Side-chain swaps in a nanobody against a helix-turn-helix protein

The target was a helix-turn-helix domain-containing protein from Bacilli.

Target sequence: MIGTHIRDLRSARQMSQDELGKLVNIDQTLISRVERNHRKVTVDELPKFAKALGVSTEDLLNGEKVSR

Starting nanobody, numbered sequentially along the chain: QVQLVETGGGLVQAGGSLRLSCAASGRTSDIQAMAWFRQAPGTEREFVALIFESGNTLYADSVKGRFVISRDNDKNMAYLQMNSLKSEDTAIYYCGARLYGGNGYDYTKPEGYYWGQGTQVTVSS

Here is the predicted structure of the unmutated complex.
């Protein structure tokens, strides 16, 4: 699931959920839900996550099956 | 402390394949990710591929579609299957490991990794 990939990448950069939330303009509690796969990442949000985590959108999706 | 040992390097003709192995020992339960980097003479150690404990992977653009990283969590092994090798793939390949709670901020950079001694890969035409 994309949420575990986001968590892996964020943790590997030693970035807090709050820091990631500020970069993608999403509240920290919603970041926590995204990382646990309890909140979907929208098409508009995906590029913001990729940029914040220093990867392409393709890289972010390659760790998981594409969810639609 | 984590110790890493690479094996599988050697001489191979262009277009050929090699499989590198990396055995981890020590604090293996704390490993967040294992990675391969490479270094050619006169260059910086360059990111090749990474695999997280979860199984999620990342690749450098230069190796996408040709290299496959995998791991065996039970044996604390990581592998790099290198296909369609080119002369520019010639380098010393280093296995690296990142621990949870480590110092590195950018997993594509060498800082924050524990390193093996490296294994030479030479691609001849």
């Amino acid at each position: 699931m994309i949420g575990t990939h986001i968590r892996d990448l964020r943790s590997a950069r030693q970035m807090s959920q709050d820091e990631l939330g500020k970069l993608v303009n999403i509240d920290q509690t919603l970041i926590s839900r995204v990382e646990r796969n309890h909140r979907k990442v929208t098409v508009d949000e995906l590029p913001k996550f990729a940029k914040a985590l220093g990867v392409s959108t393709e890289d972010l999706l390659n760790g998981e099956k594409v969810s639609r | 402390q984590v110790q890493l040992v690479e094996t599988g390097g050697g001489l191979v003709q262009a277009g050929g394949s090699l499989r590198l192995s990396c055995a981890a020992s020590g604090r293996t339960s704390d490993i967040q990710a294992m990675a391969w980097f490479r270094q050619a003479p006169g260059t910086e150690r360059e990111f090749v591929a990474l695999i997280f404990e979860s199984g999620n992977t990342l690749y450098a653009d230069s190796v996408k579609g040709r290299f496959v990283i995998s791991r065996d969590n039970d044996k604390n092994m990581a592998y790099l299957q290198m296909n369609s090798l080119k002369s520019e793939d010639t380098a010393i390949y280093y296995c690296g490991a990142r621990l949870y709670g480590g110092n590195g901020y950018d997993y594509t950079k060498p800082e924050g990794y524990y390193w093996g001694q490296g294994t030479q890969v030479t691609v001849s035409s």

Nothing here was measured: the structures were predicted by computer, and every outcome was calculated from their interfaces.

1. The first candidate carried S54G in the binder's CDR2. The starting design served as the reference, meaning the best design so far, but it had no reliable pose, so no contacts could be assigned to S54. Predicted affinity after S54G stood below that of the reference. The candidate could not be placed reliably either. Glycine removes a hydroxyl and loosens the backbone, but whether either change mattered was unclear.

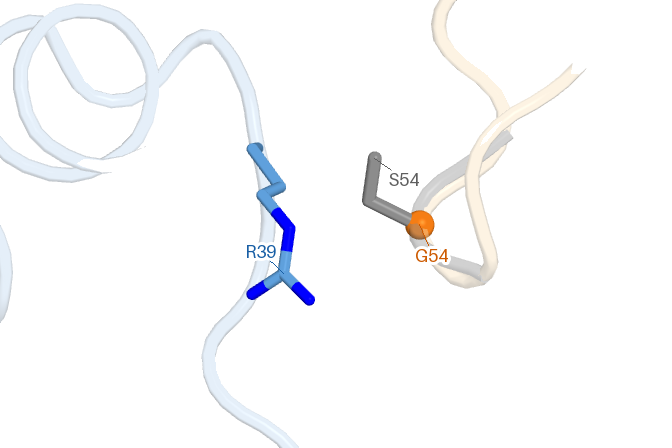
S54G near target R39, with the old binder laid onto the new pose; in close-ups the old side chain is gray, the new one orange and target residues blue. Only one of the repeated predictions is pictured each time, with dashes for its possible hydrogen bonds; a bond that most other predictions lack is treated as absent in the text.

2. Q32K/F52Y put a positive charge in CDR1 and added a hydroxyl to an aromatic ring in CDR2. Neither old residue had known partners on the target. With this pair, the binder ended up binding worse in the prediction. Its position remained uncertain, and the two swaps could not be judged separately.

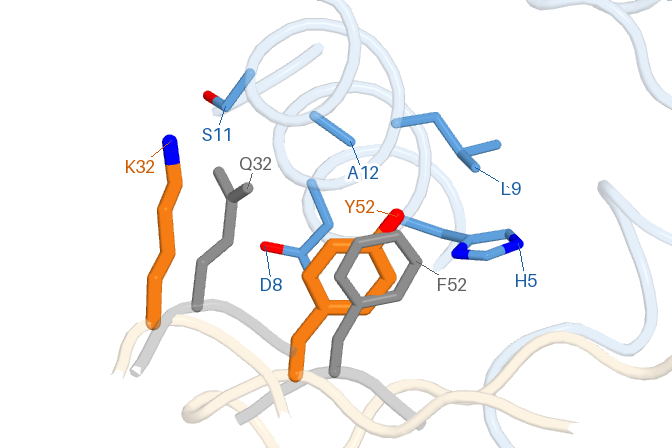
Q32K/F52Y, with target H5, D8, L9, S11 and A12.

3. F52W enlarged the same CDR2 ring, whose contacts were still undefined. With this modification, the binder's computed affinity for the target fell. Tryptophan offers more surface to bury but also needs more room, and no dependable pose emerged to show how it fitted.

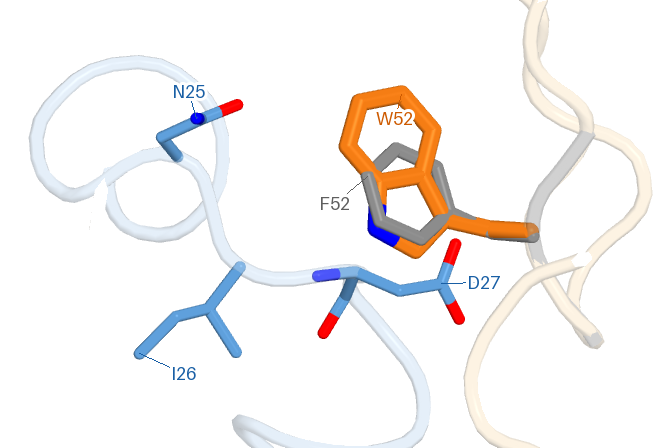
F52W near target N25, I26 and D27, with the old binder laid onto the new pose.

4. R98A/G102D removed a positive charge from CDR3 and added a negative one, at positions with no established contacts. The R98A/G102D variant was predicted to bind the target worse. It too lacked a settled pose, so the loss could not be traced to either swap.

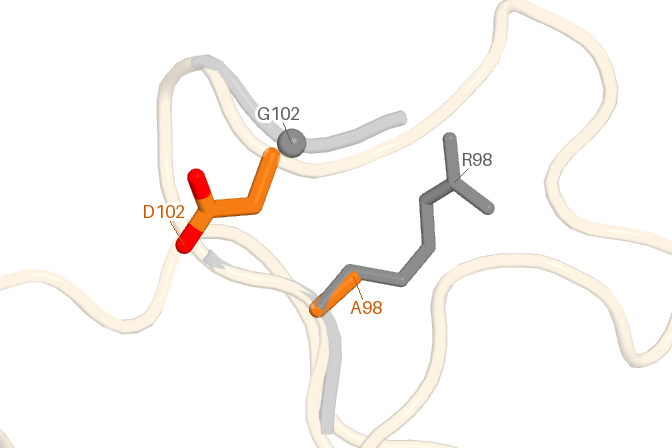
R98A/G102D, with the old binder laid onto the new pose and no target residue close enough to be drawn.

5. N56R replaced a small, neutral amide in CDR2 with a long, positively charged side chain. What N56 touched was unknown. Taken alone, this swap was expected to make the binder hold the target less tightly than the reference did. Arginine can pair with acidic residues, but the model was too uncertain to support any such pairing.

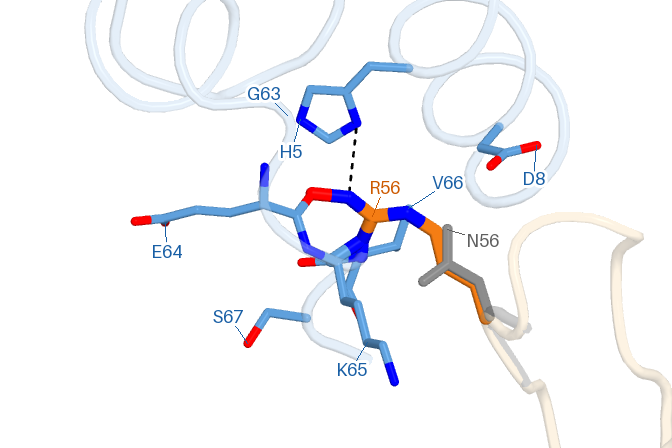
N56R near target H5, D8 and G63 through S67, with the old binder laid onto the new pose.

6. R98A/D106G stripped two oppositely charged side chains from CDR3, neither with an identifiable partner on the target. Modelled affinity after the pair stood below that of the reference. The binder still had no clear placement, leaving no contacts to explain the result.

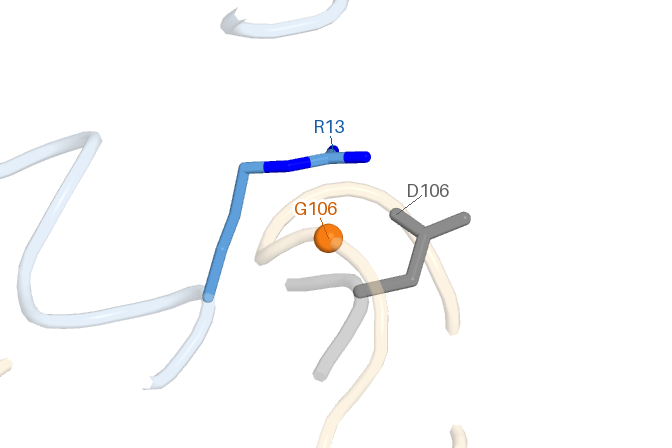
D106G, one swap of the pair, with target R13.

7. F52V/G102N traded the CDR2 ring for a small branched side chain and gave a CDR3 glycine an amide. The old residues had no trustworthy contacts. As for the predicted outcome, the binder ended up binding worse. The pose stayed unresolved, and either swap could have been responsible.

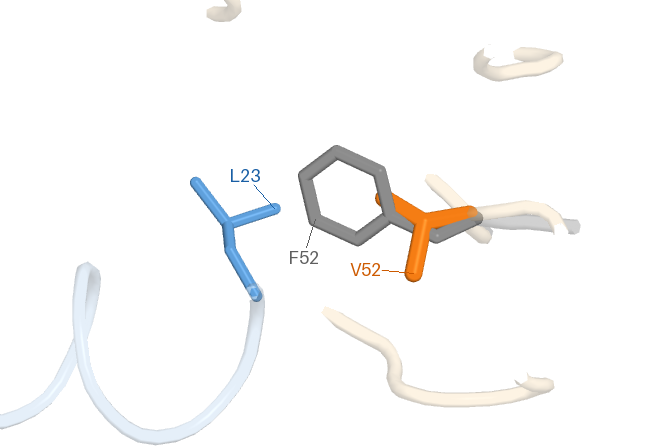
F52V, one swap of the pair, near target L23, with the old binder laid onto the new pose.

8. R98L exchanged the CDR3 arginine, still without known partners, for a hydrophobic residue. The binder's computed affinity fell, and again no reliable pose appeared. Every candidate that had removed R98 had fared worse, which hinted that the arginine was useful without showing how.

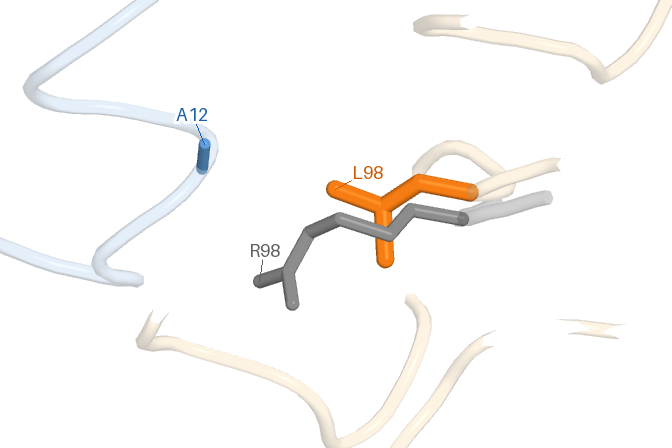
R98L, with target A12.

9. T57Y/D106F placed aromatic rings in CDR2 and CDR3, replacing a threonine and an aspartate whose contacts were undefined. The T57Y/D106F variant was predicted to bind the target better, and it became the reference. The binder now had a credible pose. Its Y57 packed against target N62, in a loop, and hydrogen-bonded with it through backbone atoms on both sides. Its F106 lay against target R13, in a helix, and target G54, in a loop. A ring can rest on the long stem of an arginine and on the backbone that a glycine leaves exposed. The two rings plausibly anchored separate patches, although this candidate could not divide the credit between them.

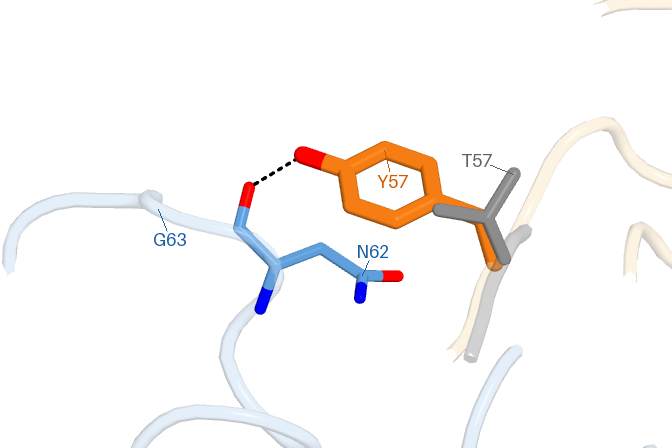
T57Y, one swap of the pair, with target N62 and G63.

10. N103S shortened a polar CDR3 residue that had made a backbone hydrogen bond to Q14, in a target loop. Taken alone, the swap was expected to give tighter binding than the reference, and it was carried forward. Yet S103 only grazed Q14, and the hydrogen bond was gone. The contacts did not explain the gain, though they suggested that this bond was dispensable.

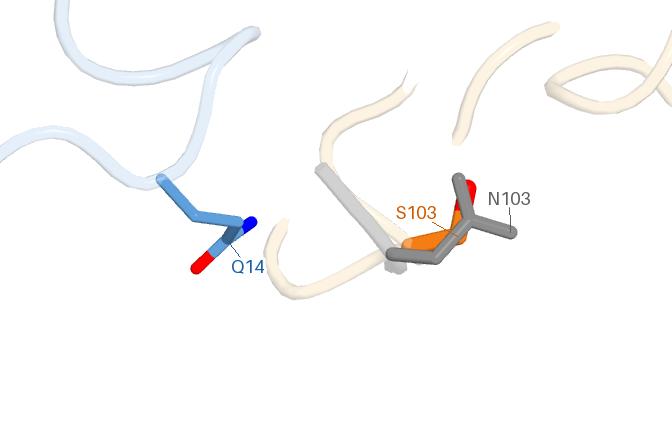
N103S, with target Q14.

11. G104P changed the next CDR3 residue, a glycine that lightly brushed target A12, R13 and Q14. Predicted affinity after G104P stood far below that of the reference. P104 did pack against Q14, so added contact was not enough. Proline restricts the backbone and has no amide hydrogen to donate, and the loop may have needed a shape that glycine could adopt and proline could not.

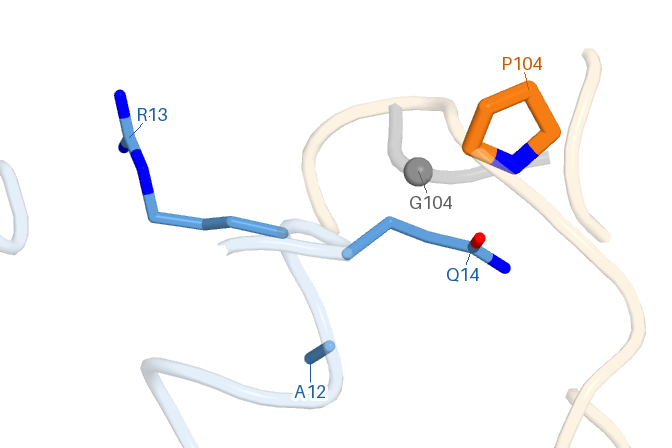
G104P, with target A12, R13 and Q14.

12. N56F put an aromatic ring at a CDR2 position where asparagine had packed against target H5 and hydrogen-bonded to target D8. In the prediction the binder ended up binding far better, and this candidate became the reference. F56 gave up the bond to D8 but nestled against target H5, L9, L60 and N62. Next door, the binder's Y57 moved its hydrogen bond from the backbone of target N62 to that of G63, which it also packed against. The binder's G102 lost a backbone hydrogen bond to target Q14. The likely reason for the gain was that the ring covered two helical leucines, a hydrophobic patch that the short, polar asparagine had left unused.

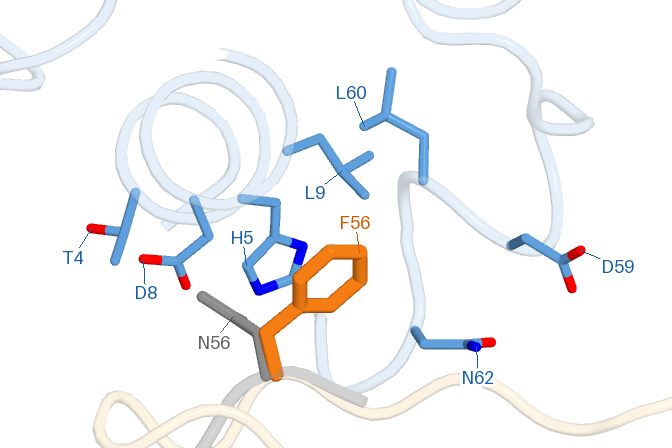
N56F, with target T4, H5, D8, L9, D59, L60 and N62.

13. F56P/G104S altered both CDR2 and CDR3. F56 had rested on target H5, L9, L60 and N62, while G104 had only skimmed A12, R13 and Q14. With these modifications, the binder's computed affinity fell steeply. The candidate no longer had a dependable pose. Proline probably could not cover the leucines as the aromatic ring had, but serine might also have disturbed CDR3, and the two effects were not separated.

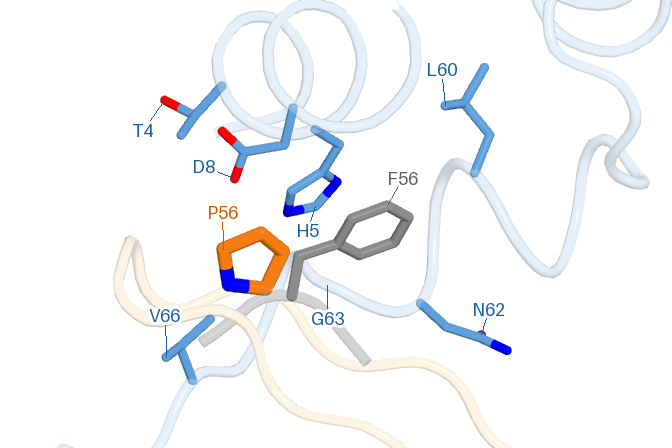
F56P, one swap of the pair, with target T4, H5, D8, L60, N62, G63 and V66.

14. F52K/R98Y changed two binder residues that met the same target helix. F52 had packed against D8, L9 and A12, and R98 had hydrogen-bonded to the backbone of A12. The F52K/R98Y variant was predicted to bind the target far worse. It could not be positioned with any certainty. Lysine would bring a charge to a largely nonpolar contact, and tyrosine might not reproduce the arginine's hydrogen bond, so either or both could have done the damage.

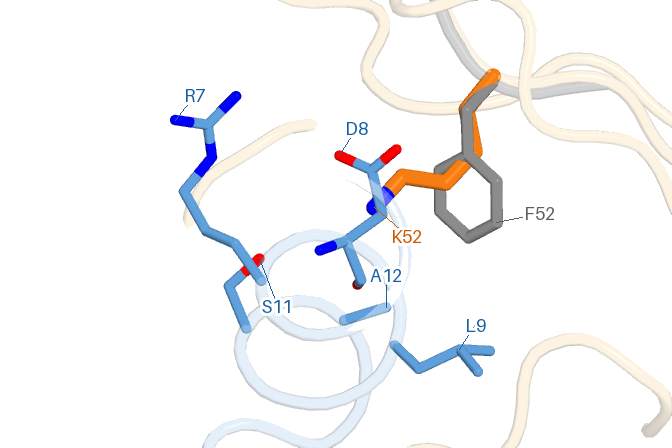
F52K, one swap of the pair, with target R7, D8, L9, S11 and A12 and the variant laid onto the earlier design's pose.

15. F52Y added just a hydroxyl to the ring that lay on target D8, L9 and A12. Taken alone, the F52Y variant was expected to bind far less tightly than the reference. Even this small change left the binder without a reliable pose. The ring probably sat too snugly against the helix to accept an extra atom, or the hydroxyl would have been buried without a partner.

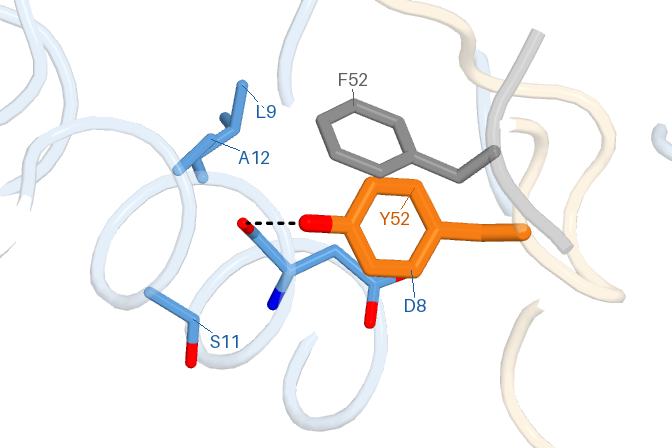
F52Y, with target D8, L9, S11 and A12.

16. F106T replaced the CDR3 ring that packed against target R13 and G54 with a small polar side chain. Modelled affinity after F106T stood far below that of the reference. T106 scarcely reached R13 and no longer met target G54. Contacts shifted elsewhere too, as the binder's Y107 came to rest on target L9 and its F52 lost touch with that leucine. This single swap showed that F106 mattered in its own right, probably because threonine was too short to span the same surface.

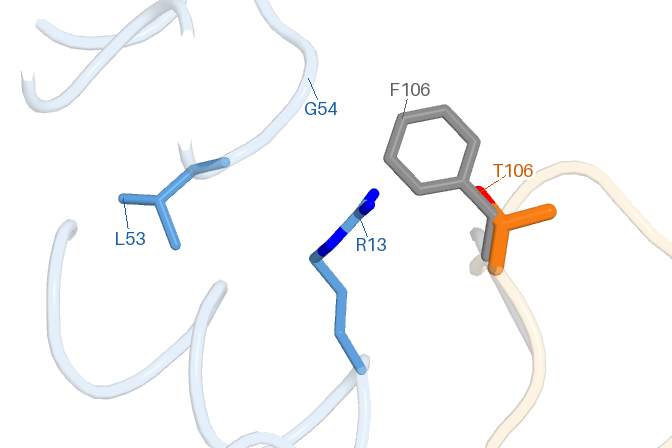
F106T, with target R13, L53 and G54.

17. F52Y/F56Y added a hydroxyl to each of two CDR2 rings. F52 had contacted target D8, L9 and A12, and F56 had contacted H5, L9, L60 and N62. As for this pair, the binder ended up binding far worse in the prediction. No credible pose remained. Because F52Y had already caused a large loss without help, the result said little about tyrosine at position 56.

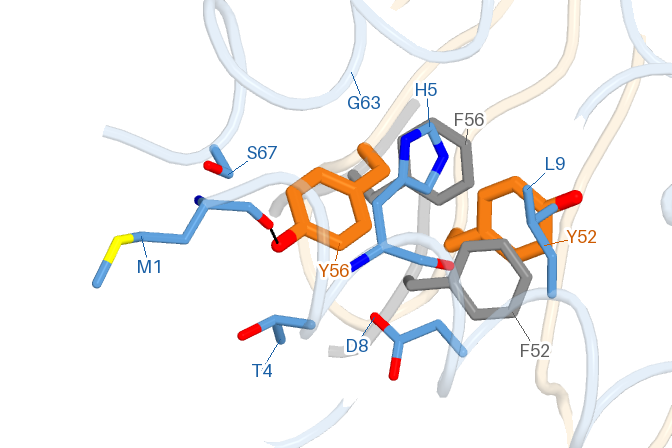
F52Y/F56Y, with target M1, T4, H5, D8, L9, G63 and S67.

18. S54T added a methyl group to the CDR2 serine that hydrogen-bonded to target D8. With this modification, the binder's computed affinity held about steady, and the reference was retained. T54 kept the hydrogen bond and also packed against target T4 and D8, while the binder's G102 regained its backbone bond to target Q14. The hydroxyl shared by serine and threonine seemed to do the useful work, as the extra contacts brought no clear benefit.

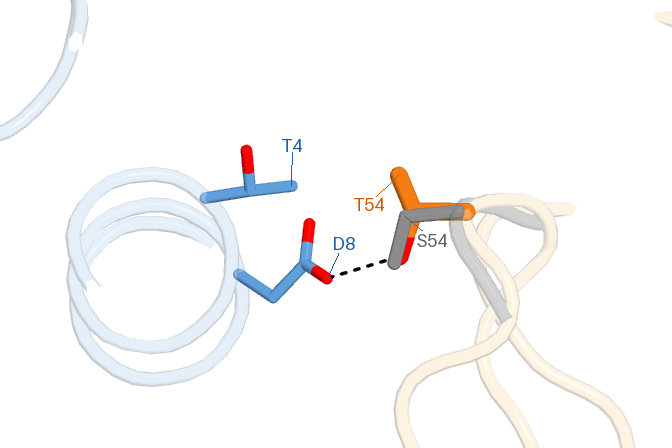
S54T, with target T4 and D8.

The best design overall was candidate 12, which carried N56F/T57Y/N103S/D106F. It had a confidently modelled interface and was predicted to bind far better than the starting nanobody.

Final sequence: QVQLVETGGGLVQAGGSLRLSCAASGRTSDIQAMAWFRQAPGTEREFVALIFESGFYLYADSVKGRFVISRDNDKNMAYLQMNSLKSEDTAIYYCGARLYGGSGYFYTKPEGYYWGQGTQVTVSS

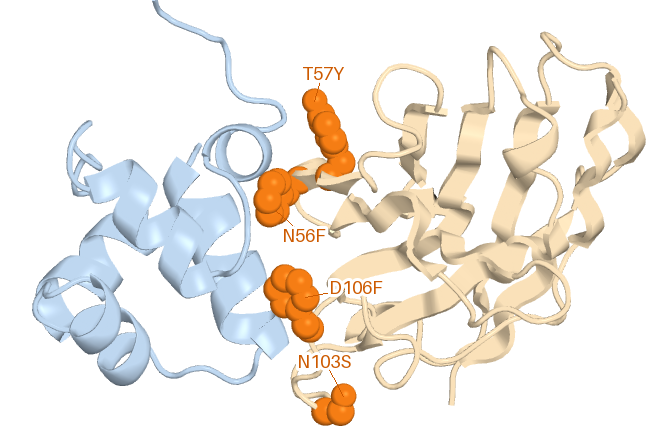
The whole final complex, with the target pale blue, the binder pale orange and the side chains that differ from the start as orange spheres.

Against this target, the predictions favored aromatic rings laid over the helix running through H5, L9, A12 and R13 and over the surface beside it. Single swaps gave the strongest support to three binder phenylalanines: F52 on target D8, L9 and A12, F56 on target H5, L9, L60 and N62, and F106 on target R13 and G54. The binder's Y57 added packing and hydrogen bonds along the target's N62 and G63 loop, although it was never tested alone.

Polar contacts accompanied the rings. Binder position 54 suited a small hydroxyl side chain, serine or threonine, bonded to target D8, and serine was preferred to asparagine at position 103. Binder R98 bonded to the backbone of target A12, and no candidate that replaced it improved. Binder Q32 bonded to target S11 and packed on A12. Binder L58 and the framework residue K64 met target D59, through packing and a salt bridge respectively, and binder Y107 rested on target V55, but those three binder positions were never varied.

The predictions argued against tyrosine at binder position 52, where no replacement for phenylalanine helped, against shrinking the ring at 106, and against proline at 104. They also gave little reason to protect every hydrogen bond, since trading the one at position 56 for a ring on the target's leucines brought a large predicted gain.